User: The target is a nucleotidyltransferase domain-containing protein from Pseudomonadota.

Target sequence: MDTGLSPQVVEKILTEFRKFPQLETAILYGSRALGTYKAGSDIDLSFLGKDLNQELVWKVSEALDDTLLPYVFDLSLLETIDNPDLKDHITRVGVVFYQREQHGCQPLTTRHEDS

Starting binder sequence: NSEEEERRVRELLKEILRLYKEGKRLVARMRRLGIKSEEDARMARVLLKELEVGREQLKYLIKNHKAFAEAAAVIKGFIEKLMGDIRALIAKNQ

In silico complex, binder last:
Amino acid sequence: MDTGLSPQVVEKILTEFRKFPQLETAILYGSRALGTYKAGSDIDLSFLGKDLNQELVWKVSEALDDTLLPYVFDLSLLETIDNPDLKDHITRVGVVFYQREQHGCQPLTTRHEDS
Amino acid sequence: NSEEEERRVRELLKEILRLYKEGKRLVARMRRLGIKSEEDARMARVLLKELEVGREQLKYLIKNHKAFAEAAAVIKGFIEKLMGDIRALIAKNQ
């Protein structure tokens, strides 16, 4: 999916996301997911995570501010969205922007079979 | 000291970005509704002047603060685009 964001910009964002173990998945939606973006379009993300709450979303927002990127980030916690039109939009056009790596994948190569 | 200077530069860049983001909201509103009053026109001209100051601050940072030059240059490009949009809106509604 062409988001209109350079690899350098994407990596700066992902670097911040990795600092938050409670952040499991970030779904990109809106114009950047649809391919209708302009250069200055917002970055619309909805978050998933078993232990993620609104306070942590605000901390992620603060971390993104420190990157000095010139984008407006519209961040939400998917489970708390009550607007049905917005939730339907995210479901229909959302694409996975970030998925936390499972360290359990590494244990499959090093666990139990070593004996 | 270098640490205090870095914090001051980061604070300045964040302030400039806040101004830019507020300006984007104003332009979006004006595109939707038009500039309909002298107050709207004044707000647009004030914003333009504030962005000009920010642009000059960014030019200074690009020249004098190597660690922030790339970020400042990117922000400057976004500010210059917004300034152009504001000028076009003012001209269109005169």

Advisor: Every structure and outcome here is a computational prediction, and none is a laboratory measurement.

User: What happens on mutating the binder's lysine 24 to arginine?

Advisor: This variant is expected to be a much weaker binder than the starting design, which remains the reference. Lys24, in the binder's first helix, forms a salt bridge with target Asp42 and a hydrogen bond to the backbone of target Gly40. With arginine, the binder cannot be placed reliably. The charge is unchanged, so this loop may need lysine's compact tip.

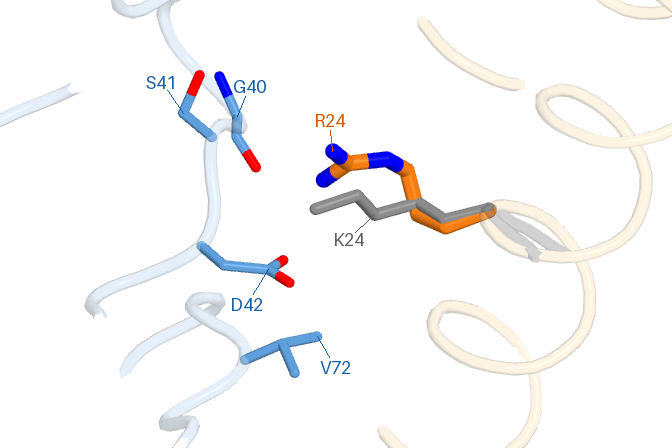
Lysine 24 to arginine, overlaid on the reference pose near target Gly40 and Asp42, with the old side chain gray, the new one orange and target residues blue. These views use one predicted model apiece and draw its polar contacts as dashes; some don't hold up in repeat predictions, and the text doesn't count them.

User: What about arginine 10 to glutamate with leucine 17 to serine?

Advisor: A much weaker binder is expected. In the reference's first helix, Arg10 hydrogen bonds to the backbone of target Asp66, and Leu17 rests against target Leu68 and Pro70. The variant finds no dependable binding position. Glutamate may repel the aspartate and serine offers little hydrophobic surface, so either could be responsible.

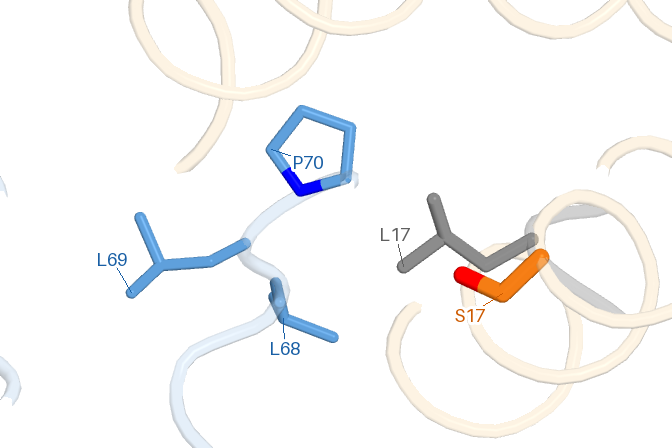
Leucine 17 to serine, overlaid on the reference pose beside target Leu68, Leu69 and Pro70.

User: And arginine 10 to histidine with phenylalanine 78 to tyrosine?

Advisor: The pair is expected to weaken binding greatly. The binder's His10 keeps the backbone hydrogen bond to target Asp66 and adds contact with target Asp66 and Leu68. In the binder's third helix, Phe78 touches target Pro70 and Tyr71, whereas Tyr78 retains only Pro70. The added hydroxyl may fit poorly, though the mutations' effects cannot be separated.

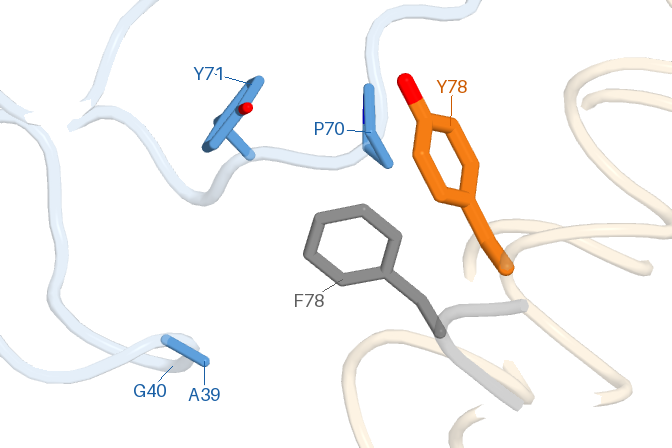
Phenylalanine 78 to tyrosine, with target Ala39, Gly40, Pro70 and Tyr71.

User: How does arginine 10 to tyrosine fare?

Advisor: It is expected to make a weaker binder. Tyr10 preserves the hydrogen bond to the backbone of target Asp66, also bonds to that residue's side chain, and lies against target Asp66 and Leu68. However, the binder's Lys14 loses its packing against Asp66. That loss, or the removal of a positive charge near an acidic patch, may outweigh the gains.

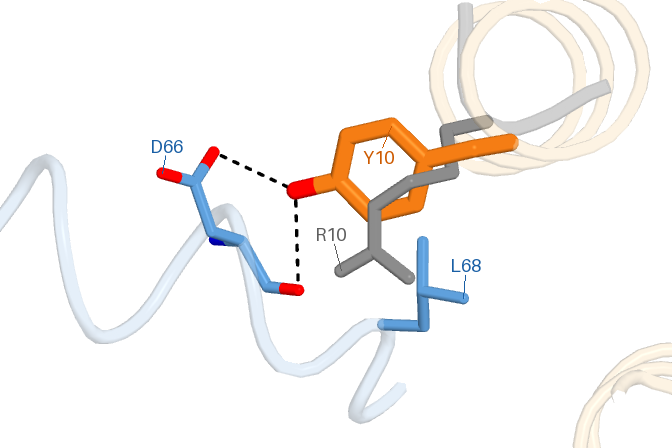
Arginine 10 to tyrosine, beside target Asp66 and Leu68.

User: What does phenylalanine 78 to glutamine do?

Advisor: This variant is expected to bind far more weakly. The binder's Phe78 sits against target Pro70 and Tyr71, and with glutamine the model yields no trustworthy complex. A flexible polar amide is probably a poor substitute for a flat, hydrophobic ring beside these residues.

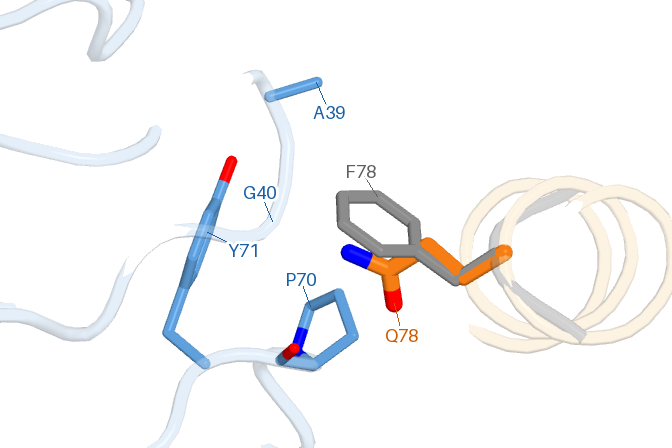
Phenylalanine 78 to glutamine, overlaid on the reference pose near target Pro70 and Tyr71.

User: Suppose we mutate lysine 14 to tyrosine and lysine 24 to glutamate.

Advisor: The expected result is a much weaker binder. Lys14, in the binder's first helix, leans on target Asp66 and forms a salt bridge with it, while the binder's Lys24 pairs with target Asp42. The variant's position is uncertain, plausibly because neither replacement can form those bridges and glutamate would face a like charge.

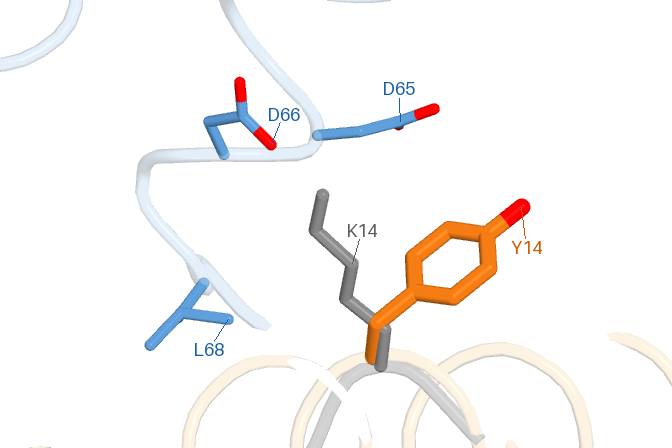
Lysine 14 to tyrosine, overlaid on the reference pose near target Asp65, Asp66 and Leu68.

User: What about arginine 8 to glutamate with lysine 14 to arginine?

Advisor: Together they are expected to give a weaker binder. Binder position 8, also in the first helix, has no lasting target contact with either side chain. Arg14 keeps the salt bridge to target Asp66 but loses lysine's packing against it, and the binder's Phe68 loses contact with target Leu68. Looser packing or the binder's reduced positive charge could explain the drop.

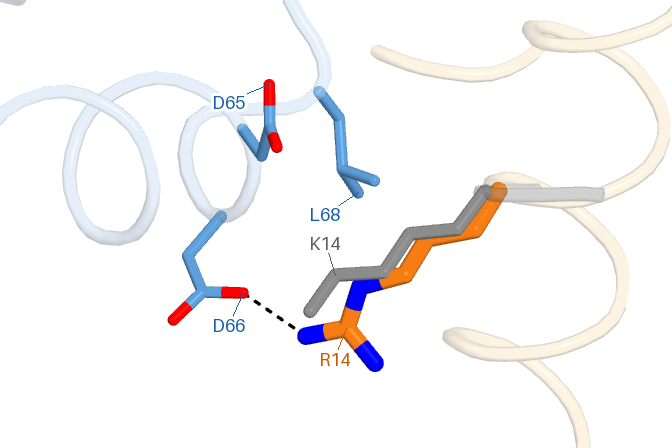
Lysine 14 to arginine, with target Asp65, Asp66 and Leu68.

User: And lysine 21 to phenylalanine with phenylalanine 78 to glutamate?

Advisor: Binding is expected to be much weaker. Lys21, in the binder's first helix, hydrogen bonds to the backbone of target Tyr71 and touches target Val72. Phenylalanine cannot donate that bond, and glutamate replaces the ring beside target Pro70 with a charge. Either may explain why no convincing complex emerges.

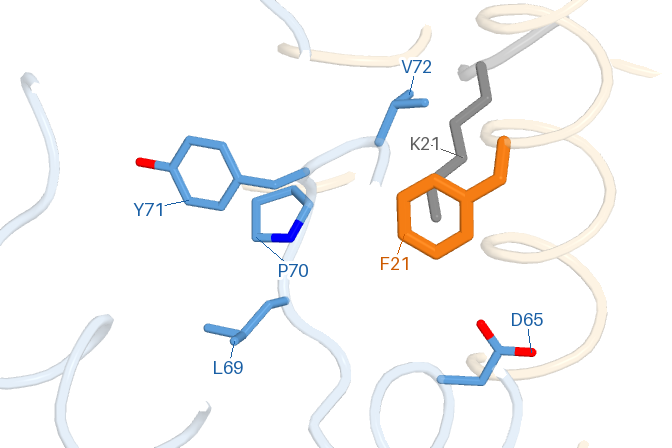
Lysine 21 to phenylalanine, with target Asp65, Pro70, Tyr71 and Val72.

User: What comes of leucine 17 to isoleucine?

Advisor: This variant is expected to be a stronger binder, and it becomes the reference. The binder's Leu17 touches target Leu68 and Pro70. Ile17 keeps only Leu68 in this prediction, while the binder's Lys14 gains contact with Leu68. Isoleucine is still hydrophobic but branches closer to the backbone, which may let the helix settle better around that target leucine.

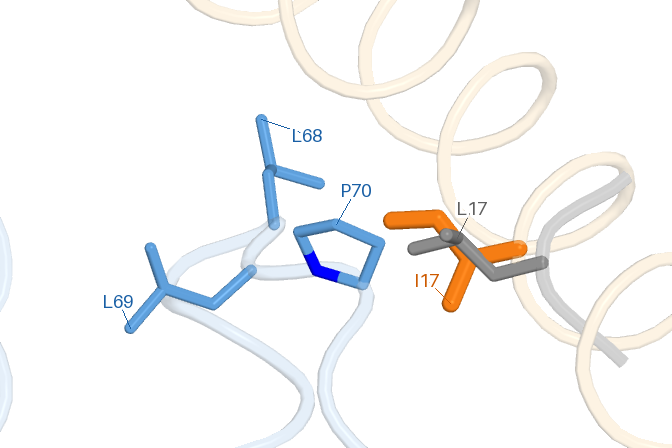
Leucine 17 to isoleucine, beside target Leu68, Leu69 and Pro70.

User: With Ile17 in place, what about phenylalanine 78 to methionine?

Advisor: A far weaker binder is expected. In the current reference, Phe78 touches target Ala39 and Gly40 as well as Pro70 and Tyr71, spanning two stretches of loop. With methionine, the binding arrangement is unresolved. Hydrophobicity alone seems insufficient, suggesting that the ring's shape matters.

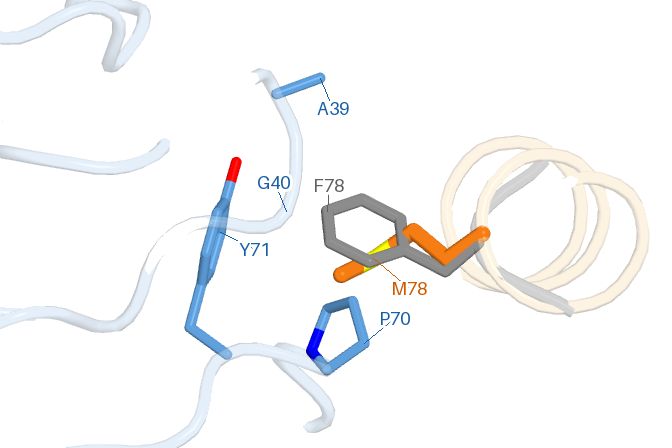
Phenylalanine 78 to methionine, overlaid on the reference pose near target Ala39, Gly40, Pro70 and Tyr71.

User: How about lysine 21 to arginine with methionine 30 to isoleucine?

Advisor: The pair is expected to make a stronger binder, so both mutations join Ile17 in the new reference. In the previous one, Lys21 forms a salt bridge with target Asp65, bonds to the backbone of target Tyr71 and touches target Val72. Arg21 keeps all this and adds a hydrogen bond to the backbone of target Leu69, as its broad, donor-rich tip allows. The binder's Tyr20 gains contact with target Pro70, while its Lys14 loses target Leu68.

Neither Met30 nor Ile30, further along the binder's first helix, steadily touches the target. Arginine is the more apparent explanation, but no variant isolates it.

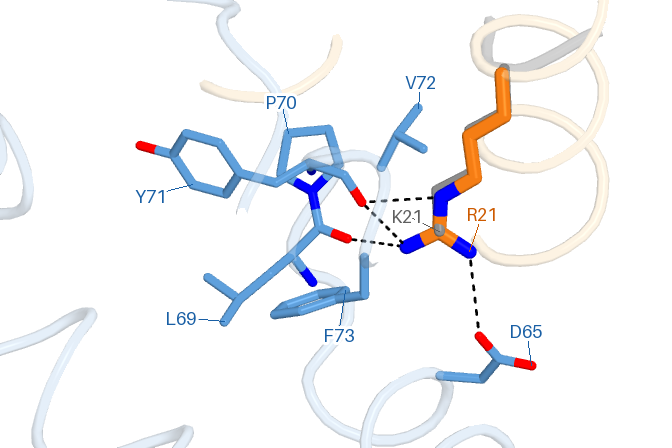
Lysine 21 to arginine, with target Asp65, Leu69, Tyr71 and Val72.

User: What happens with arginine 21 to histidine and lysine 24 to tyrosine?

Advisor: This variant is expected to be a much weaker binder than the reference. The binder's Arg21 and Lys24 pair with target Asp65 and Asp42, respectively, and both bond to the target's backbone. Histidine is shorter and mostly neutral, and tyrosine is uncharged, which may be why the variant has no well-defined placement.

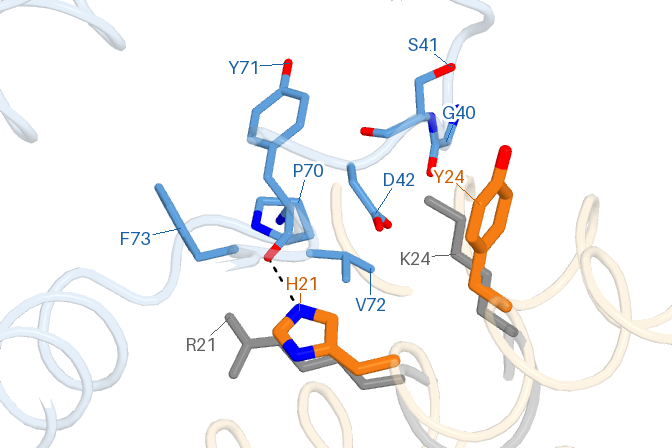
Arginine 21 to histidine and lysine 24 to tyrosine, with target Gly40, Asp42, Tyr71 and Val72.

User: And arginine 21 to phenylalanine with arginine 25 to tyrosine?

Advisor: These are expected to weaken binding sharply. The binder's Arg25 has no regular target contact, but its Arg21 links target Asp65 to the backbone of target Leu69 and Tyr71. The model cannot dock the variant with any certainty. Losing that polar network is the likelier cause, although Tyr25 may contribute.

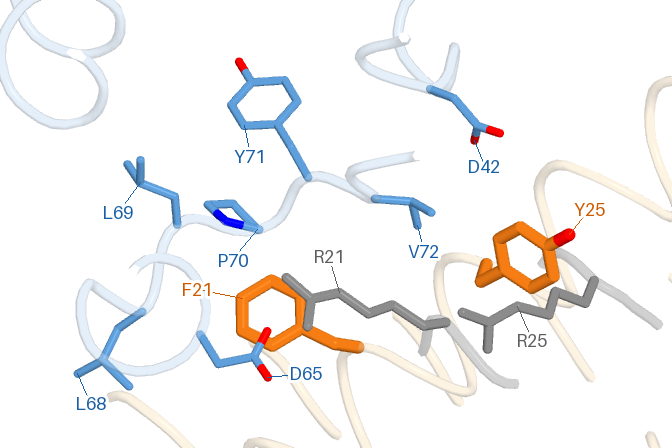
Arginine 21 to phenylalanine and arginine 25 to tyrosine, with target Asp42, Asp65, Leu69 and Tyr71.

User: What about lysine 14 to leucine with lysine 24 to leucine?

Advisor: Much weaker binding is expected, with no reliable structure for the complex. Leucine suits a helix, but it cannot reproduce the binder lysines' salt bridges to target Asp66 and Asp42, or the hydrogen bond to target Gly40. These sites probably need more than a hydrocarbon chain.

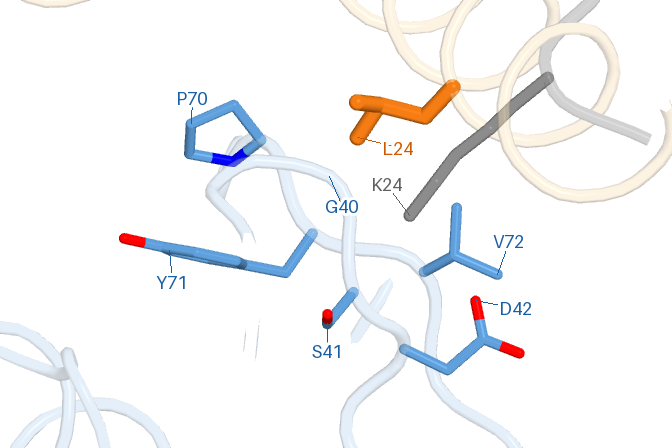
Lysine 24 to leucine, with target Gly40, Ser41 and Asp42.

User: How do lysine 14 to glutamine and valine 74 to histidine fare?

Advisor: They are expected to produce a far weaker binder. In the reference, Lys14 pairs with target Asp66, and Val74, in the third helix, nestles against target Pro70. How the variant would sit is unclear. Glutamine lacks the charge for a salt bridge, and histidine is bulkier and more polar than valine, so both are plausible causes.

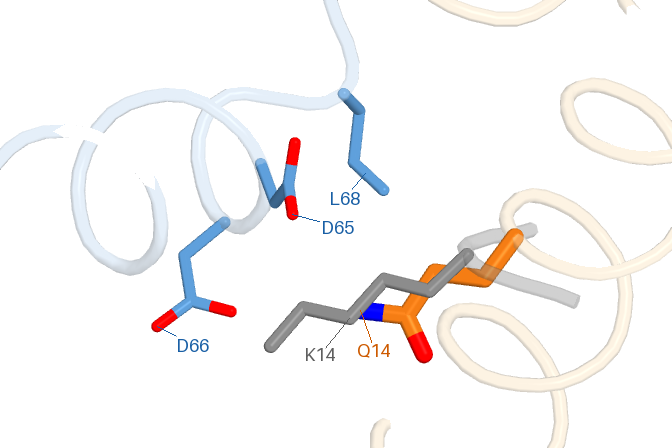
Lysine 14 to glutamine, near target Asp65, Asp66 and Leu68.

User: What does arginine 21 to valine do?

Advisor: It is expected to leave a much weaker binder. Valine cannot supply Arg21's salt bridge to target Asp65 or its bonds to the backbone of target Leu69 and Tyr71, and no credible arrangement is found. As a lone mutation, it supports the inference that binder position 21 needs a long, positive hydrogen bond donor.

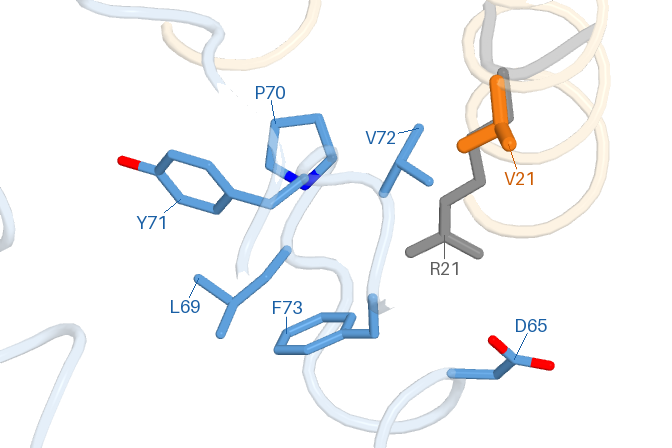
Arginine 21 to valine, overlaid on the reference pose near target Asp65, Leu69, Tyr71 and Val72.

User: Which design is best overall, and what does this target want?

Advisor: The best carries leucine 17 to isoleucine, lysine 21 to arginine and methionine 30 to isoleucine. It is expected to be a much stronger binder than the starting design, and its interface is predicted with confidence.

Final binder sequence: NSEEEERRVRELLKEIIRLYREGKRLVARIRRLGIKSEEDARMARVLLKELEVGREQLKYLIKNHKAFAEAAAVIKGFIEKLMGDIRALIAKNQ

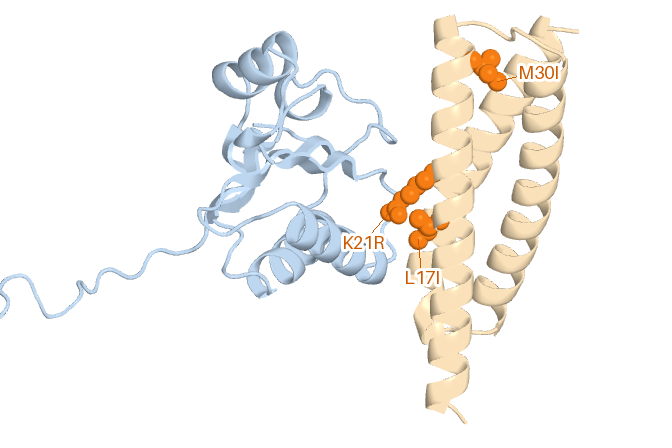
The whole final complex, with the target pale blue, the binder pale orange and side chains that differ from the start as orange spheres.

The predictions favor hydrophobic cover for target Leu68 and Pro70. In the final model, the binder's Leu13, Ile17 and Phe68 meet Leu68, while its Ile17, Tyr20, Val74 and Phe78 surround Pro70. Isoleucine is preferred to leucine at binder position 17, and phenylalanine to methionine or glutamine at 78.

They also favor positive side chains along the binder's first helix: Arg10 and Lys14 at target Asp66, Arg21 between target Asp65 and the loop backbone, and Lys24 at target Asp42 and Gly40. Shape appears to matter as well as charge, since arginine features in an improvement at 21 but is strongly disfavored at 24.

The predictions argue against neutral or acidic residues at those charged positions and polar ones in the hydrophobic patch, though much of that evidence comes from paired mutations.